How does an antibody grip a surface with few large side chains to hold? This site on the lysozyme inhibitor LprI-like N-terminal domain-containing protein from Methylobacteriaceae is mostly helical and rich in alanine, with scattered charges. A binder must fit closely against small nonpolar groups while finding partners for the polar atoms it covers.

Target: MRTLFLALALSLAAASPAAAASFACAKAETPDEKTICDTRALNDLDVEMAVRFDILKDLLPMGNRTKMQDDQEAWLKDRRACGADVACLTAAYEGRLKVLRGVLSEFAKQGGQ

Starting antibody Fv: VH: QVQLVQSGAEVKKPGASVKVSCKASGYTITSYPTSWVRQAPGQGLEWMGVILRSGSPSYAQKLQGRVTMTTDTSTSTAYMELRSLRSDDTAVYYCARYRDKRSDVWGQGTTVTVSS VL: DIQMTQSPSSLSASVGDRVTITCRASEDIENYLSWYQQKPGKAPKLLIYAATSLQTGVPSRFSGSGSGTDFTLTISSLQPEDFATYYCQQVYNGRTFGQGTKLEIK

This is the structural model for those sequences.
């Protein structure tokens, strides 16, 4: 009558390869990617950024979509320039999220055109 | 053809502020991050911070709260403002274009002298 | 913060000599290391980036080696114009310079 205590020690620690949603943490190679995977707040920002980016990619006309994708590639160079610096990475994500929220706001103001 | 041209020398009193400009020609300032570096007389190079191409800055910890870095896309110019100046802020201030693990283009430097 | 320690702080050498300057990082910085040359009254000039990559326009007598924590700048045959101060910089986490190595020509 002592067999039931094993199942709950498994804790979340092992299960959260929470993949930063824009890339798989198992494949993290650069200092910025490794740091995002090791820092919960940065991981959460990456998830928000990836979701907003994917939604906008589905909503926007082809021309706006291409610009948004080019801007994302350019922004990734900014993120990579931060290296492992958590403060720099945080600032980069917050700036990107402000831009993506603005793109959605502008799209909505034009009636979804 | 690519170059960074900085504003001229400045003399300031303790407690004042200084704003150094760094104008890019041959490229657009928002195409790359811009680093700021200073060098006190007879001393080595000290990194101050970087402004990312998006306009998001990141500062060296010892300068947090005293420094502001900005860009003006319309004039292709980066700015660094240092506030509450002290005598140990006397230095030559450099801007540099950052790309791919390196600072490949440097401004000529701006001498800032802080004296009573 | 990642500290960068250069060695030696200064040295004297003759034209034609092989010169070696070392840089040690307090943490593993992979290959996120660059080398700069600075002459008196002038801005730094990039020589080597990514530990081993020669910047365009830099003479091939300059080379970089190392990874992780230990890095070396080598000048294979010293020229009169190589009199300068040399700095390493890490760009792995923040950006930190070594204290510099002053190279004097005898």

All structures and binding effects here are computed; no binder was made or measured. HC and LC mark the binder's heavy and light chains, and each chain is numbered sequentially.

## Trial 1

What does HC L52Y do in CDR-H2?

Prediction: The variant is predicted to bind far worse. Leucine rests against target D78 and C88, whereas tyrosine yields no reliable pose. Its ring may be too large for the space.

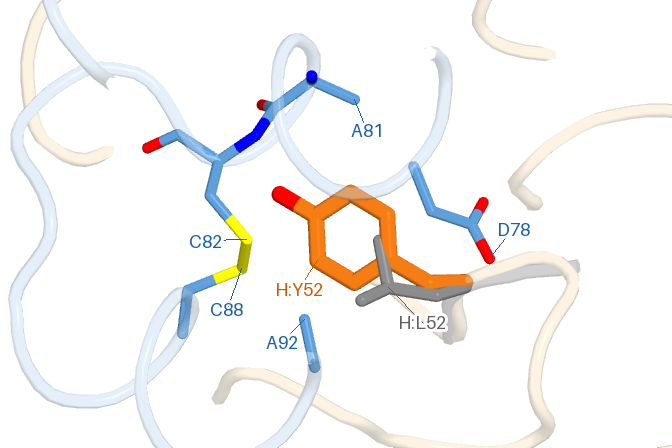
HC L52Y overlaid on the parent pose near target D78, C88 and A92, with the old side chain gray, the new one orange and target residues blue. Here and below, any dashes link polar atoms that lie close in one sampled model; a bond that most other predictions lack is treated as absent in the text.

## Trial 2

How do HC P33T, HC L52W and LC Y32W fare together?

Prediction: Predicted affinity is much lower. In the parent sequence, HC P33 grazes target D78 and A81, HC L52 meets target D78 and C88, and LC Y32 lies against target P31. The variant cannot be placed with confidence. Two tryptophans could crowd the interface, but no single change can be blamed.

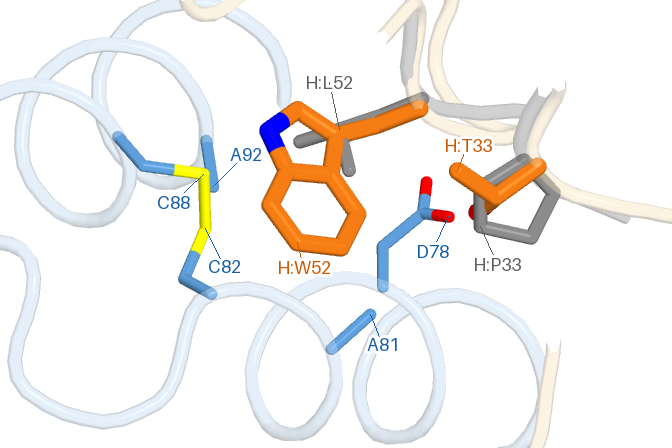
HC L52W and P33T overlaid on the parent pose near target D78, A81 and C88.

## Trial 3

What follows from HC S54K, HC S56N and LC Y92L?

Prediction: This is a far poorer predicted binder, with no dependable pose. Originally, HC S54 hydrogen-bonds to target D78 through both backbone and side chain, HC S56 skims target A91 and G95, and LC Y92 contacts target P31 and A84. Lysine complements aspartate in charge, but probably cannot reproduce serine's short-range geometry.

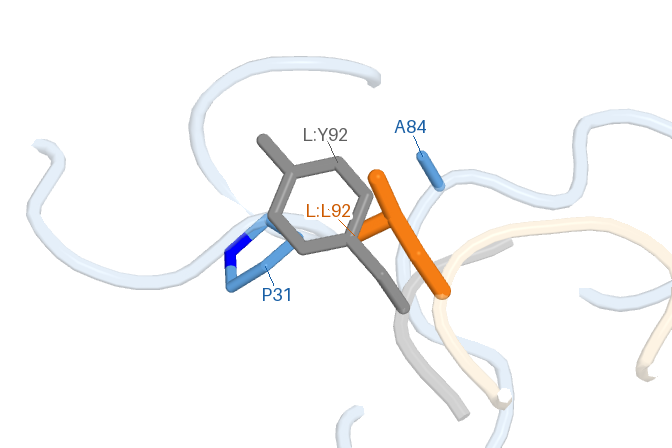
LC Y92L beside target P31 and A84.

## Trial 4

What happens with HC L52Q, HC S54G and LC Y92W?

Prediction: The combination is far inferior by the score. Its pose is uncertain, so only the old contacts offer clues. Glutamine puts a polar amide where leucine meets target C88, glycine removes a hydroxyl bonded to target D78, and tryptophan adds bulk near target P31. Any of these could contribute.

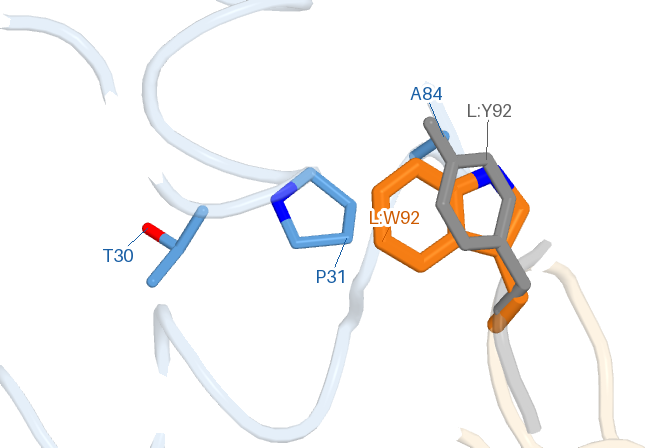
LC Y92W overlaid on the parent pose near target T30, P31 and A84.

## Trial 5

What does LC Y92L do alone in CDR-L3?

Prediction: Predicted affinity is essentially unchanged, and the parent sequence keeps tyrosine. Leucine preserves both the packing against target P31 and A84 and the backbone-to-backbone hydrogen bond with A84. The ring thus seems dispensable, which points to the HC changes as the likelier cause of the loss in trial 3.

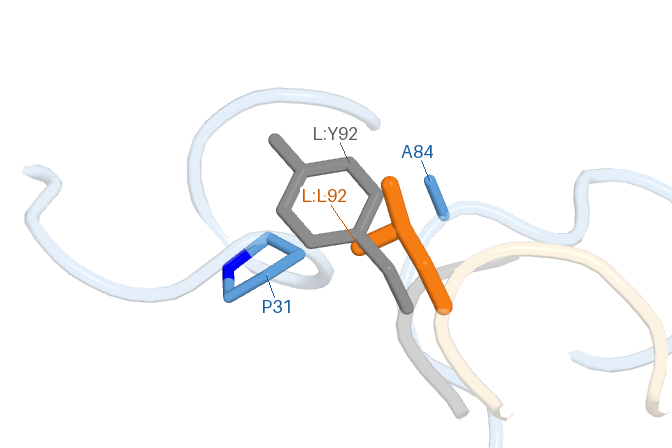
LC Y92L alone, with target P31 and A84.

## Trial 6

How does HC S103F in CDR-H3 compare with the parent sequence?

Prediction: It is a better predicted binder and is carried forward. Neither serine nor phenylalanine touches the target consistently, so the contacts do not explain the gain.

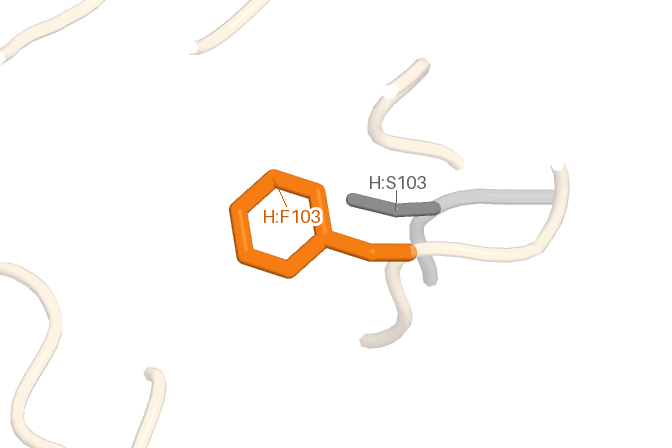
HC S103F, with no target residue near enough to draw.

## Trial 7

What is the effect of LC N93T in CDR-L3?

Prediction: The variant is predicted to bind worse, so asparagine stays. Both residues sit against target A84, leaving no lost contact to account for the result. Threonine branches close to the backbone and may suit this loop less well.

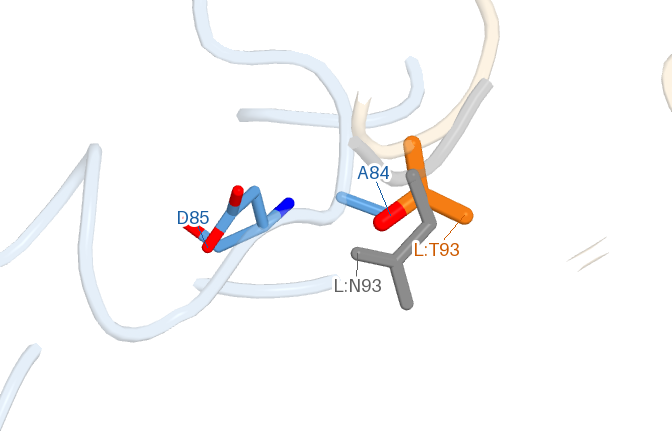
LC N93T beside target A84 and D85.

## Trial 8

LC R95K exchanges one positive side chain for another in CDR-L3. What results?

Prediction: Predicted affinity is higher, and lysine joins the parent sequence. Both residues donate a hydrogen bond to the backbone of target A81. The contact is the same, but lysine's compact ammonium group may fit there more easily than arginine's broad guanidinium.

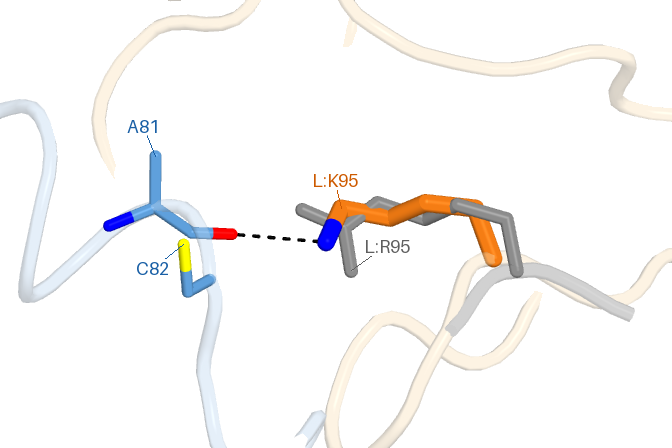
LC R95K beside target A81 and C82.

## Trial 9

How does HC L52V fare?

Prediction: Valine makes a much poorer predicted binder and is not kept. In the current parent sequence, leucine reaches target D78, C82, C88 and A92; the variant has no trustworthy pose. Valine is also nonpolar but is shorter, suggesting that reach and shape matter as well as hydrophobicity.

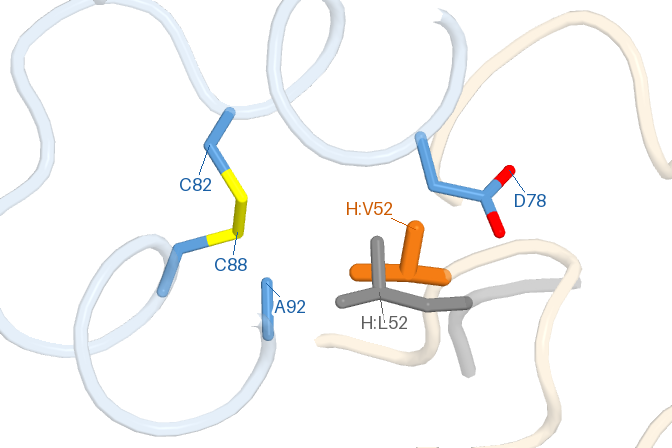
HC L52V among target D78, C82, C88 and A92.

## Trial 10

What about HC L52P?

Prediction: It is far inferior by the score, and leucine remains. No reliable pose shows what becomes of leucine's contacts. Proline has little reach and restricts the backbone, possibly disturbing the neighboring bonds to target D78. With the tyrosine and valine results, this suggests a space closely matched to leucine.

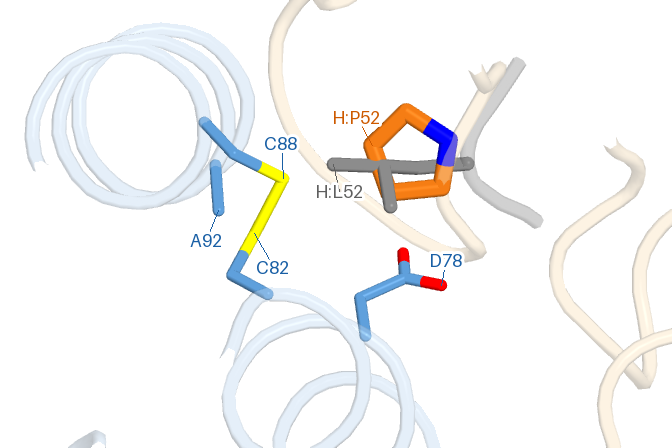
HC L52P overlaid on the parent pose near target D78, C82, C88 and A92.

## Trial 11

What do LC Y32V, Y92F and G94L do together?

Prediction: The variant is predicted to bind much worse and is set aside. LC V32 only brushes target P31, where tyrosine packs against it. LC F92 retains the contacts with target P31 and A84, while LC L94 and N93 now press against target D85, which glycine scarcely reaches. Losing ring-on-proline packing or covering a carboxylate with leucine could each be costly, but the trial does not separate them.

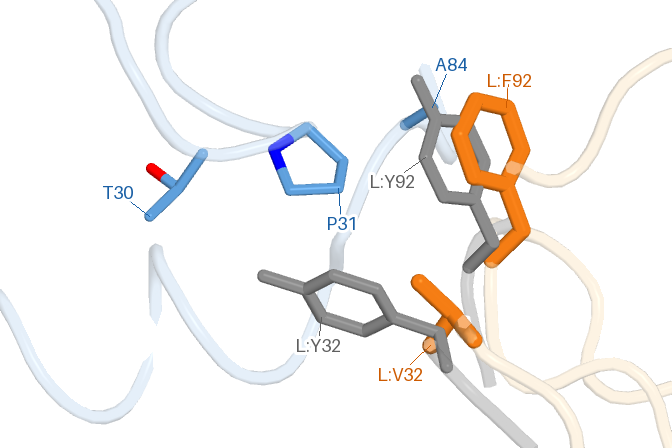
LC Y92F and Y32V near target T30, P31 and A84.

## Trial 12

What comes of combining HC R53I, P57T and R99D?

Prediction: The variant is superior by the score, and all three changes enter the parent sequence. HC I53 gives up arginine's salt bridge to target D78 and hydrogen bond to the backbone of target A74. It still packs against both, keeps its own backbone bond to D78, and adds contact with target K77.

Nonpolar packing along the helix may compensate, since exposed salt bridges often contribute little. HC position 57 still just grazes target A91, and HC position 99 has no stable contact before or after. Even so, the gain belongs to the group.

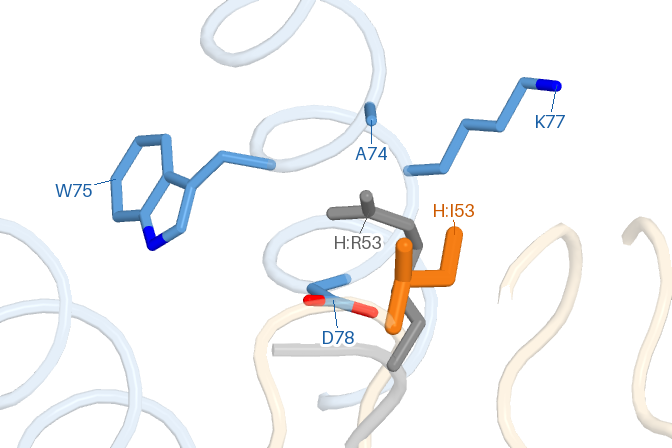
HC R53I beside target A74, W75, K77 and D78.

## Trial 13

How does the design respond to HC L52V, LC Y92V and LC G94S?

Prediction: Predicted affinity is far lower, so the parent sequence stands. HC V52 touches target D78 but loses C88 and A92. LC V92 keeps target P31 and the backbone bond to target A84, yet no longer packs against that alanine. LC S94 loses glycine's faint contact with target D85.

New contacts appear from HC S56 to target A91, and from HC S58 and LC N93 to target D85. They apparently cannot offset the packing lost with the shorter valines.

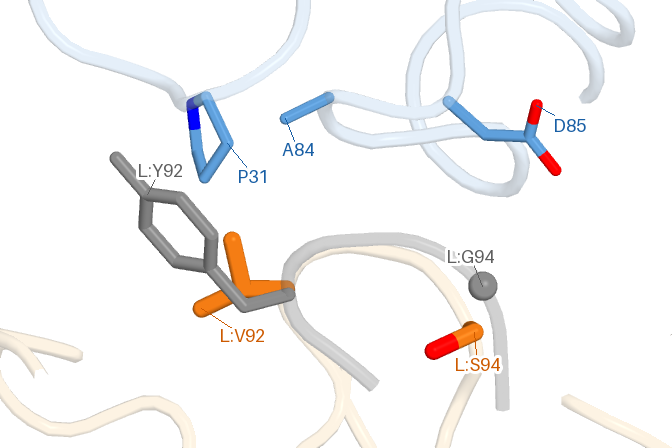
LC Y92V and G94S near target P31, A84 and D85.

## Trial 14

What happens when HC I53R accompanies HC Y98F and LC K95Q?

Prediction: The result is a far poorer predicted binder and is not retained. Arginine regains its bond to the backbone of target A74, but not the D78 salt bridge, and the packing against target K77 disappears. HC F98 rests on target A81 as tyrosine does. LC Q95, shorter than lysine and neutral, loses the hydrogen bond to that alanine's backbone.

HC S56 gains packing with target A91 and HC S58 a bond to target D85. The lost A81 bond and K77 contact plausibly outweigh these, though neither is isolated.

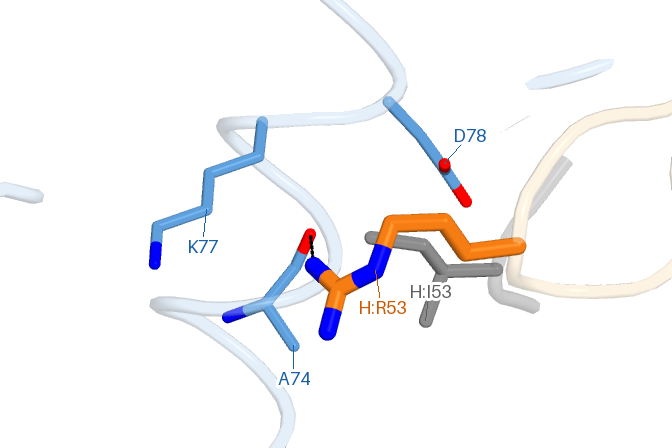
HC I53R beside target A74, K77 and D78.

## Trial 15

What does HC S31N do in CDR-H1?

Prediction: The variant is predicted to bind about as well, and serine stays. Either residue makes only glancing contact with target K77, consistent with a peripheral position that accepts both small polar side chains.

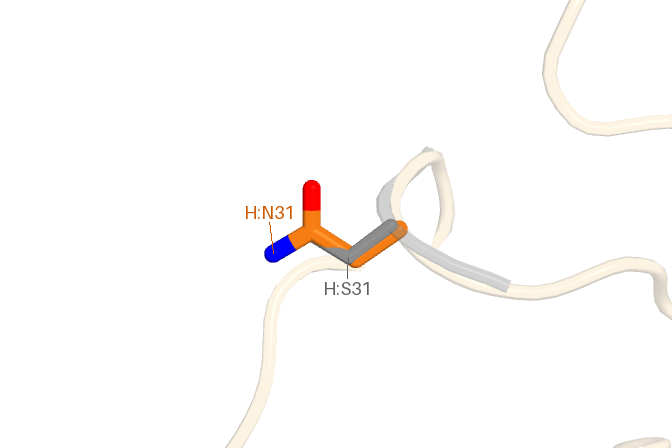
HC S31N, with no target residue close enough to show.

## What the target asks of a binder

The best design comes from trial 12 and carries HC R53I, P57T, R99D and S103F with LC R95K. It is predicted to bind far better than the starting design, with a confidently modelled interface.

Final design: VH: QVQLVQSGAEVKKPGASVKVSCKASGYTITSYPTSWVRQAPGQGLEWMGVILISGSTSYAQKLQGRVTMTTDTSTSTAYMELRSLRSDDTAVYYCARYDDKRFDVWGQGTTVTVSS VL: DIQMTQSPSSLSASVGDRVTITCRASEDIENYLSWYQQKPGKAPKLLIYAATSLQTGVPSRFSGSGSGTDFTLTISSLQPEDFATYYCQQVYNGKTFGQGTKLEIK

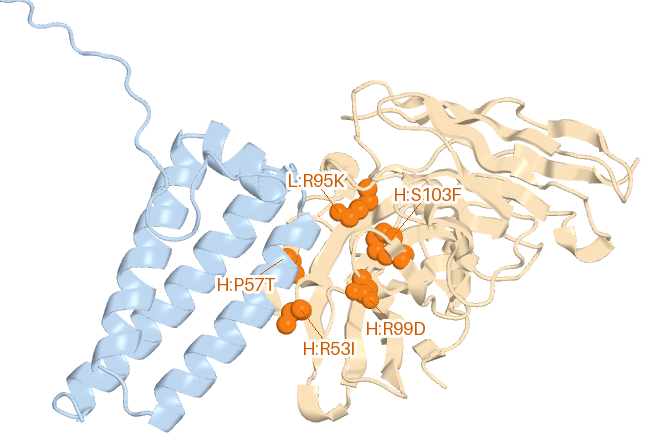
The final complex, with the target pale blue, the binder pale orange and side chains that differ from the start as orange spheres.

The predictions favor a closely fitted CDR-H2: leucine at HC 52 against target D78, C88 and A92, and serine at HC 54 hydrogen-bonding to D78. Isoleucine at HC 53 lies along the same helix as D78, though its support comes only from combined changes. HC S56 bonds to the backbone of target A91, and HC S58 meets target C88.

Target A81 is held by packing from HC P33 and Y98 and by a hydrogen bond from LC 95, where lysine is preferred to arginine. LC Y32 covers target P31, and LC E30 pairs with target K34. LC 92 appears to need enough nonpolar reach to span target P31 and A84, which tyrosine and leucine both supply. Asparagine is favored over threonine at LC 93, and phenylalanine over serine at HC 103, for reasons the contacts do not reveal.

The predictions argue most clearly against larger or shorter replacements for HC L52. More tentatively, they discourage removing the HC S54 hydroxyl, shrinking LC Y32, crowding target D85 or losing the bond to target A81.